The target is a YopX protein domain-containing protein from Flavobacteriales: MTAQIGEILLIDHQQYIIAEQPLHNYFKKLDHPPYFTPPSPTCWRGYYGKWELRDDELFLINFKGYLDDLNEVDLAYLFPGQEDVFAKWYSGIVKIPQGKLINFNQLTHTSIYEEDLMLCFENGKLIDYIVHSNCTNSEREVEI

The starting binder is an antibody Fv with a heavy and a light chain: VH: QITLKESGPTLVKPTQTLTLTCTFSGFLLELEGTADSWIRQPPGKALEWLASINRDDEKYYNPSLKSRLTVTKDTSKNQVVLTMTNMDPVDTATYYCARSNNNIFSYWGQGTLVTVSS VL: DIQMTQSPSSLSTSVGDRVTITCRASQDISNNLAWYQQKPGKAPKLLIYDATSRASGVASRFSGSGSGTDFTFTISSLQPEDVATYFCQQYDSLPLTFGQGTKLEIK

Here is the predicted structure of the unmutated complex.
Amino acid sequence: MTAQIGEILLIDHQQYIIAEQPLHNYFKKLDHPPYFTPPSPTCWRGYYGKWELRDDELFLINFKGYLDDLNEVDLAYLFPGQEDVFAKWYSGIVKIPQGKLINFNQLTHTSIYEEDLMLCFENGKLIDYIVHSNCTNSEREVEI
Amino acid sequence: QITLKESGPTLVKPTQTLTLTCTFSGFLLELEGTADSWIRQPPGKALEWLASINRDDEKYYNPSLKSRLTVTKDTSKNQVVLTMTNMDPVDTATYYCARSNNNIFSYWGQGTLVTVSS
Amino acid sequence: DIQMTQSPSSLSTSVGDRVTITCRASQDISNNLAWYQQKPGKAPKLLIYDATSRASGVASRFSGSGSGTDFTFTISSLQPEDVATYFCQQYDSLPLTFGQGTKLEIK
Repeated sequence: MTAQIGEILLIDHQQYIIAEQPLHNYFKKLDHPPYFTPPSPTCWRGYYGKWELRDDELFLINFKGYLDDLNEVDLAYLFPGQEDVFAKWYSGIVKIPQGKLINFNQLTHTSIYEEDLMLCFENGKLIDYIVHSNCTNSEREVEI
Repeated sequence: QITLKESGPTLVKPTQTLTLTCTFSGFLLELEGTADSWIRQPPGKALEWLASINRDDEKYYNPSLKSRLTVTKDTSKNQVVLTMTNMDPVDTATYYCARSNNNIFSYWGQGTLVTVSS
Repeated sequence: DIQMTQSPSSLSTSVGDRVTITCRASQDISNNLAWYQQKPGKAPKLLIYDATSRASGVASRFSGSGSGTDFTFTISSLQPEDVATYFCQQYDSLPLTFGQGTKLEIK
């Protein structure tokens, strides 16, 4: 199983790798969604985006897609005349793993960190967040 | 949008202890690299970093002032508090609180001028 | 402590001119440098981070270059709203230190 390249989300000028693909929701709304050709086994979707959280709003700030003959296209291909695109179409949860690595599944190439910061978006706007702890009982103190 | 506001006394006498409070509002994401800091600017001079406290309650102090500084955080009130002992007229400055991710400061309070004089 | 030395200390120039401000670190800080704008009576605003990257919402006329010990901040075409003090900050090591600033004025 080949691990898929994640997309980049910038928060406060720091880069985070995300497994979610907010453009997939956009393409589902199109009458004629573009077809992208995978450039490698690590990128089955044939594209990747770079995102930024500005205040409480999610923006698409860069895009690379691969068409037939592996011709590359950029953000202007999807959104002509726009520089940064507010992701108004996106509602969903974006997960940011953080803290120390506490487990690794070699079969799925999945790293499990101490916690996941879950960002809840509605129509491109951050409306809530949840911190989910992945810590086990070995990190609890015993009280009498 | 995150906002920060400093509060506390604007006039302090020499030798007194200064206590400043920074109050945060908005979504305060608890990203691993985040820290809240106090930074001061004497009139017409460079900014000087004083202290930082990160989300794990680890505290960092400017070594030149470490014996005089204490930074604490009250997450229930969304507040970060600076205490600076033995104030002197040379400590007259505008005091800012700021939030950083990996020591790059994207969010600043408006600042509060603290004057130290007899 | 890492000293940050800015040049010039003040600059007066005309709208449309190219502005160049330099920042020198007392030791190698790699690309761990940010540039801030501070308008009178206001808090600093981040413009450039990691020496060359523009912060979100910052106009393209602002740019940064350099690495190691010598860094340059440029405004390609000065606008009236760019009147401010500009300063650098290193974050290679603690204590975090700032340049003394460059006061930019319009003639």

The site lies mostly on the target's strands. Target residues I11, Y16, L117, L119, L126, I127 and Y129 offer a largely hydrophobic surface to the antibody's CDR-H1 loop, which also hydrogen bonds to Q98 and G99. The target's polar D12, H13 and Q14 meet CDR-H3, while H13, E52 and R54 meet the light chain.

Antibody residues are marked heavy or light and numbered sequentially along each chain, not by an antibody scheme. Every structure here is modelled, and every effect on binding is predicted from those models rather than measured. Each variant is made from the best design so far, the template, and compared with it.

Heavy L31, in CDR-H1, rests against the target's I11, Y16 and L117. Does the L31→F variant bind less well than the template? Yes, it is predicted to bind less well, so leucine stays. The model gives no reliable placement for this variant, leaving no new contacts to inspect. One guess is that a rigid ring fits poorly where the smaller leucine sits.

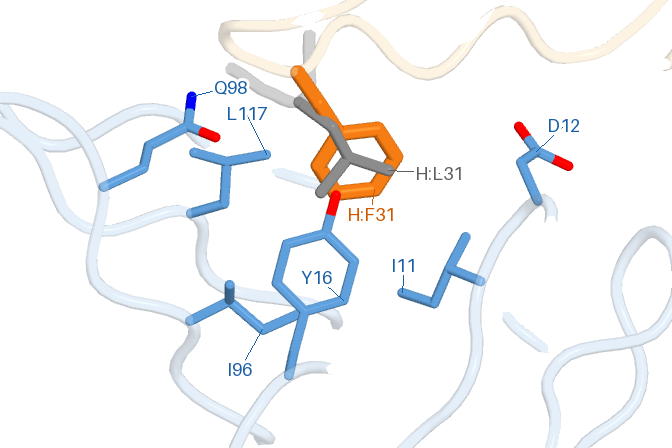
Heavy L31→F, with the old side chain in gray, the new one in orange, and target residues including I11, Y16 and L117 in blue. In every panel, a dashed line is a polar contact in that particular model; the text counts only contacts that most of the models share.

Heavy L28, in the same loop, hydrogen bonds to the target's Y129 through its backbone. Does L28→I do anything to binding at all? Not really: the prediction is neutral, and the template is unchanged. Isoleucine makes the same bond, and a contact made by the backbone probably cares little which of these similar side chains is attached.

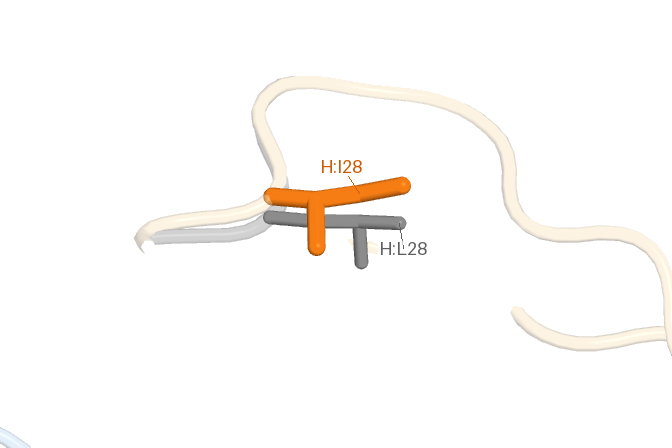
Heavy L28→I, with no target residue close enough to be drawn.

Light S56, in CDR-L2, hydrogen bonds to the target's E52 and R54 and also lies against R54. If we swap in S56→Q, does the binder hold on any differently? Not really; its computed hold is about the same, and serine stays. Glutamine leans on both residues but hydrogen bonds only to R54, so the added packing may offset the lost bond.

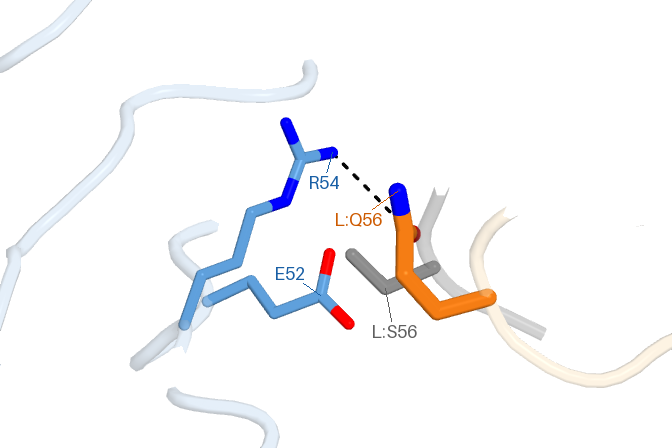
Light S56→Q beside target E52 and R54.

Back in CDR-H1, heavy F27 lies across the target's L126, I127, D128 and Y129. Does the F27→I variant bind less well than the template? No, it is predicted to bind far better, and it becomes the new template. Isoleucine keeps L126, I127 and Y129 while letting go of D128, and nearby heavy E30 gains a hydrogen bond to Y129. A compact, branched side chain may suit this strand better than a ring and let the loop settle.

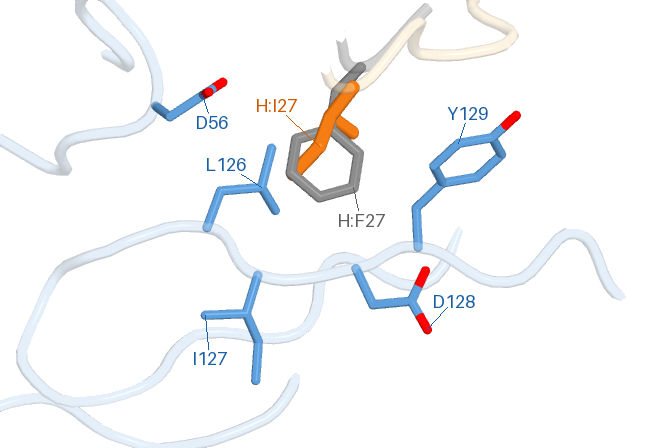
Heavy F27→I beside target L126, I127, D128 and Y129.

Heavy E32, also in CDR-H1, sits against the target's Q98, bonds to it through its own backbone, and hydrogen bonds to the backbone of G99. Does E32→P do anything to binding? Yes, it greatly weakens predicted binding and is dropped. Proline still touches Q98, but the bonds to Q98 and G99 vanish. Heavy E30 also loses target Y129 and heavy L31 loses target Y16, although heavy N101 gains a bond to the backbone of target D12. Proline has no amide hydrogen and restricts the backbone, which likely disturbs this part of the loop.

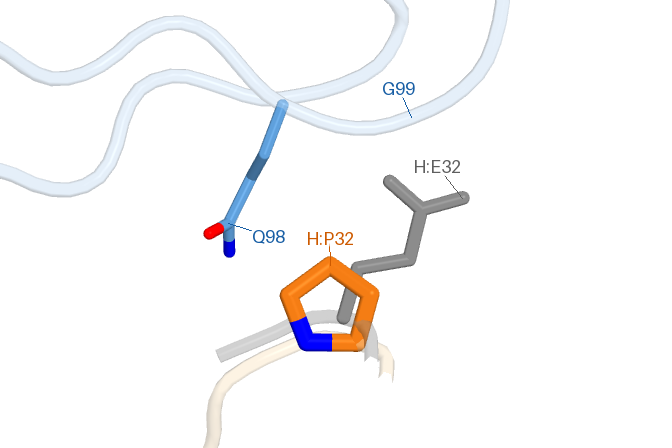
Heavy E32→P beside target Q98 and G99.

In the template, light S56 still hydrogen bonds to the target's E52 and R54. If we swap in S56→W, does the binder hold on any differently? Yes, its predicted hold is far weaker, and serine remains. No trustworthy structure emerges, so contacts cannot explain the loss. Since glutamine is tolerated, tryptophan may simply be too bulky and hydrophobic for this charged spot.

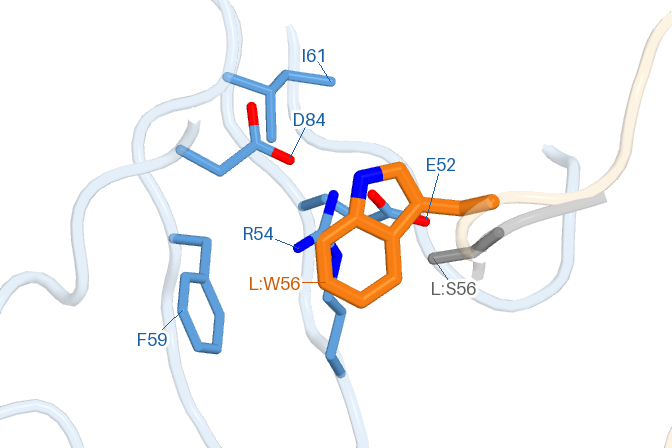
Light S56→W laid onto the earlier design's pose, near target E52, R54, F59, I61 and D84.

Heavy I27 touches the target's L126, I127 and Y129. Does the I27→Y variant bind less well than the template? Yes, far less well in the prediction, so it is set aside. Tyrosine contacts I127 and Y129 and adds a hydrogen bond to the I127 backbone. However, both it and heavy L29 lose target L126, and heavy E30 loses its bond to Y129. As with phenylalanine, a ring seems a poor fit here.

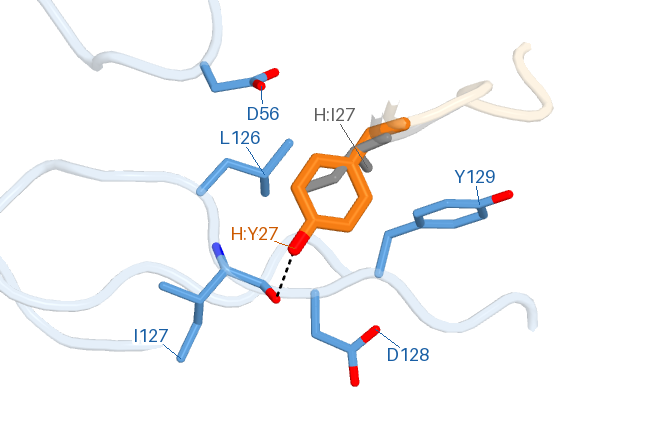
Heavy I27→Y beside target L126, I127, D128 and Y129.

Trimming that same heavy isoleucine, seated on target L126, I127 and Y129, by one carbon gives valine. Does I27→V do anything to binding at all? Yes, computed binding weakens sharply, and isoleucine stays. Valine keeps L126 and Y129 but no longer reaches the target's I127. Branching alone is apparently not enough, and the position seems to need isoleucine's length too.

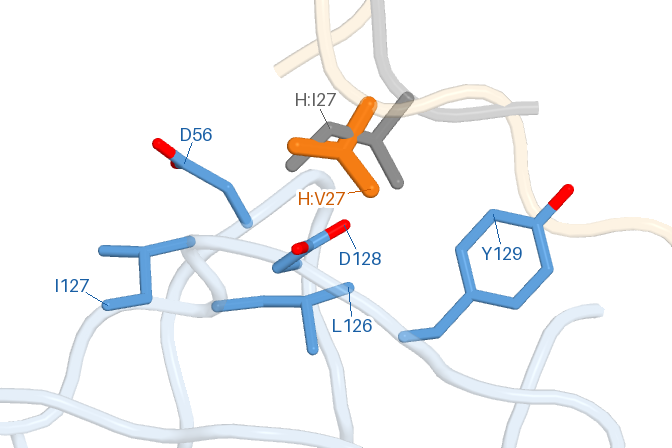
Heavy I27→V near target L126, I127 and Y129.

Heavy E30, in CDR-H1, bonds to the target's Q98 through its backbone, hydrogen bonds to Y129, and lies against Y129 and V131. If we swap in E30→M, does the binder hold on any differently? Yes, it is predicted to hold less well, and the mutation is discarded. Methionine retains the backbone bond and still touches Y129, but gives up V131 and the hydrogen bond to Y129. Those losses, with nothing gained, probably account for the drop.

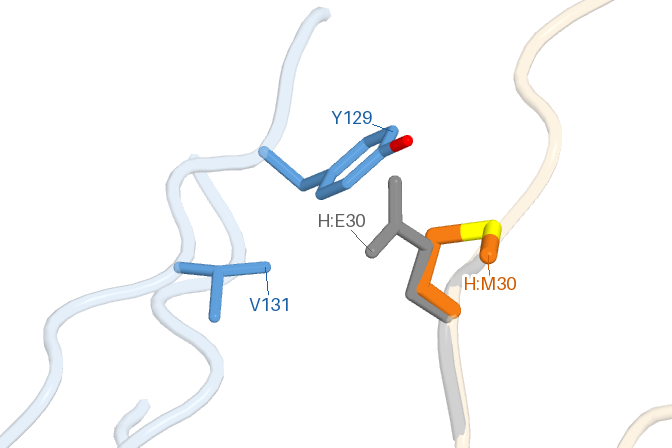
Heavy E30→M beside target Y129 and V131.

Next door, heavy L29 nestles among the target's I11, L119, L126 and Y129. Does the L29→Y variant bind less well than the template? No, it is predicted to bind better, and it takes over as the template. Tyrosine keeps those partners and extends to L53 and L117. Heavy I27 picks up target D128, while heavy E30 loses both its bond and its packing with Y129. The larger ring likely fills hydrophobic space that leucine leaves empty, outweighing that cost.

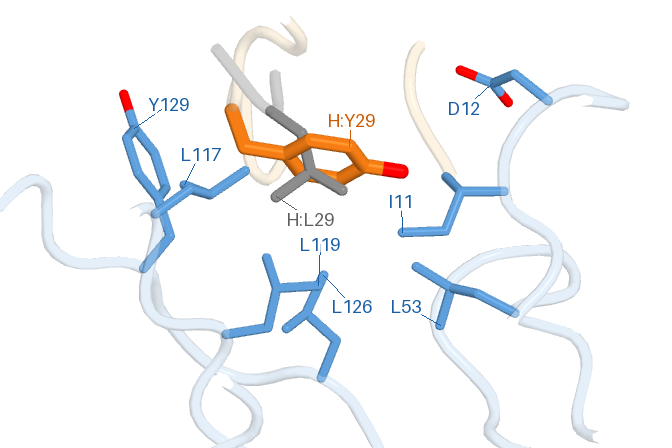
Heavy L29→Y among target I11, L53, L117, L119, L126 and Y129.

With heavy Y29 in place, heavy I27 contacts the target's L126, I127, D128 and Y129. Does I27→Y do anything to binding in this setting? Yes, predicted binding again falls steeply, and the template stands. Tyrosine keeps all those contacts and adds a bond to the backbone of target I127, so the contacts do not explain the result. Strain from accommodating the ring is one possibility.

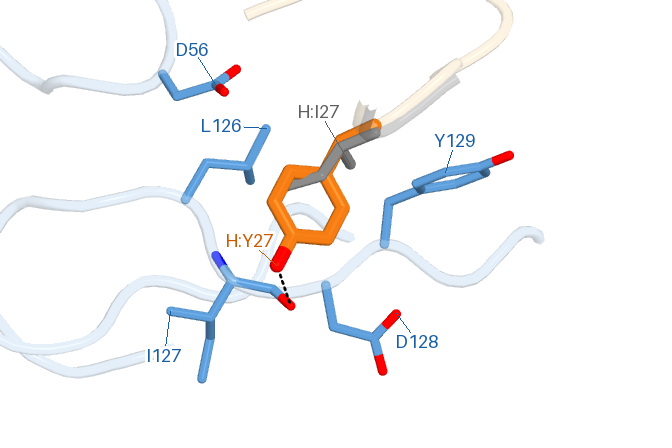
Heavy I27→Y with target D56, L126, I127, D128 and Y129.

Light Y49, a framework residue, leans on the target's H13. If we swap in Y49→T, does the binder hold on any differently? Not really; the modelled hold is much as before, and tyrosine stays. Threonine also touches H13, suggesting that this contact does not need a large ring.

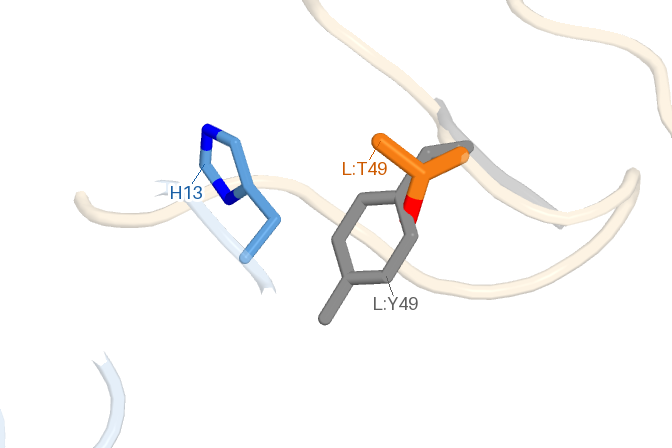
Light Y49→T beside target H13.

Heavy E30 now meets the target only through its backbone bond to Q98. Does the E30→P variant bind less well than the template? No, it is computed to bind better, and proline joins the template. It preserves the Q98 bond and settles against target Y129 and V131, although heavy L28 loses its backbone bond to Y129. With glutamate's side-chain contacts already gone, there is probably little to sacrifice, and proline restores packing while perhaps stiffening the loop in a useful shape.

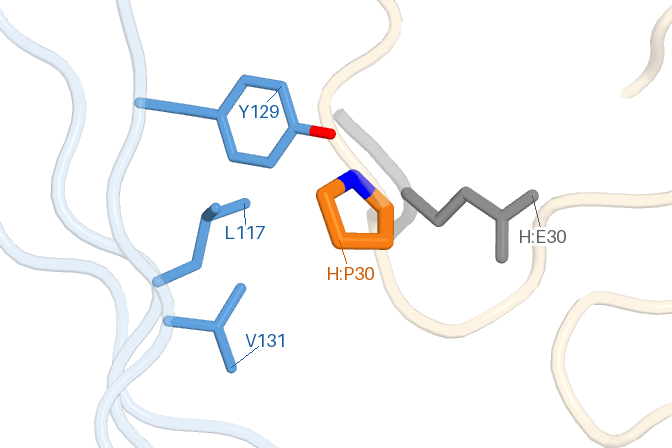
Heavy E30→P near target L117, Y129 and V131.

Heavy E32 still lies against the target's Q98, with its backbone bond to that residue and its hydrogen bond to the G99 backbone. Does E32→T do anything to binding at all? Not really: it is predicted to be neutral, so glutamate stays. Threonine keeps the Q98 contacts and loses G99, while heavy L28 regains its backbone bond to target Y129. Set beside proline at this position, this suggests that the backbone bond to Q98 matters more than glutamate's charge or its reach to G99.

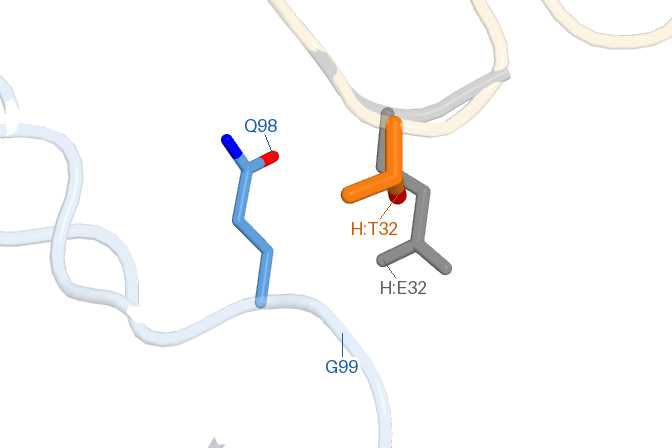
Heavy E32→T beside target Q98 and G99.

The best design overall carries heavy F27→I/L29→Y/E30→P with an unchanged light chain. Its interface is modelled with confidence, and it is predicted to bind far better than the starting antibody.

Its sequence is: VH: QITLKESGPTLVKPTQTLTLTCTFSGILYPLEGTADSWIRQPPGKALEWLASINRDDEKYYNPSLKSRLTVTKDTSKNQVVLTMTNMDPVDTATYYCARSNNNIFSYWGQGTLVTVSS VL: DIQMTQSPSSLSTSVGDRVTITCRASQDISNNLAWYQQKPGKAPKLLIYDATSRASGVASRFSGSGSGTDFTFTISSLQPEDVATYFCQQYDSLPLTFGQGTKLEIK

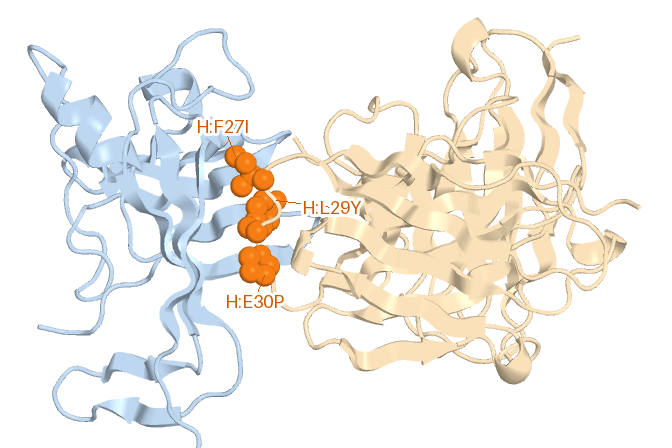
The whole final complex, with the target in pale blue, the binder in pale orange, and the side chains changed by heavy F27→I/L29→Y/E30→P as orange spheres.

For this target, the predictions favor a CDR-H1 loop closely fitted to the hydrophobic strands. Heavy position 27 does best with isoleucine along target L126 to Y129, with phenylalanine, tyrosine and valine all far behind. Heavy 29 has room for tyrosine, which reaches target L53 and L117. Alongside that tyrosine, heavy 30 favors proline against target Y129 and V131. Heavy 31 prefers leucine to phenylalanine, and heavy 32 accepts glutamate or threonine, both of which keep the backbone bond to target Q98.

Around that core, the modelled interface is mostly polar. Heavy R55 forms a salt bridge with target E115, heavy Q1 meets D55 and D56, and heavy N101, N102, S106 and Y107 engage D12, H13, Q14 and Y16, though no variant tests these positions. Light 49 takes tyrosine or threonine against target H13, and light 56 takes serine or glutamine beside E52 and R54. The predictions argue against aromatic rings at heavy 27, phenylalanine at heavy 31, proline at heavy 32, tryptophan at light 56 and, at least next to heavy L29, methionine at heavy 30.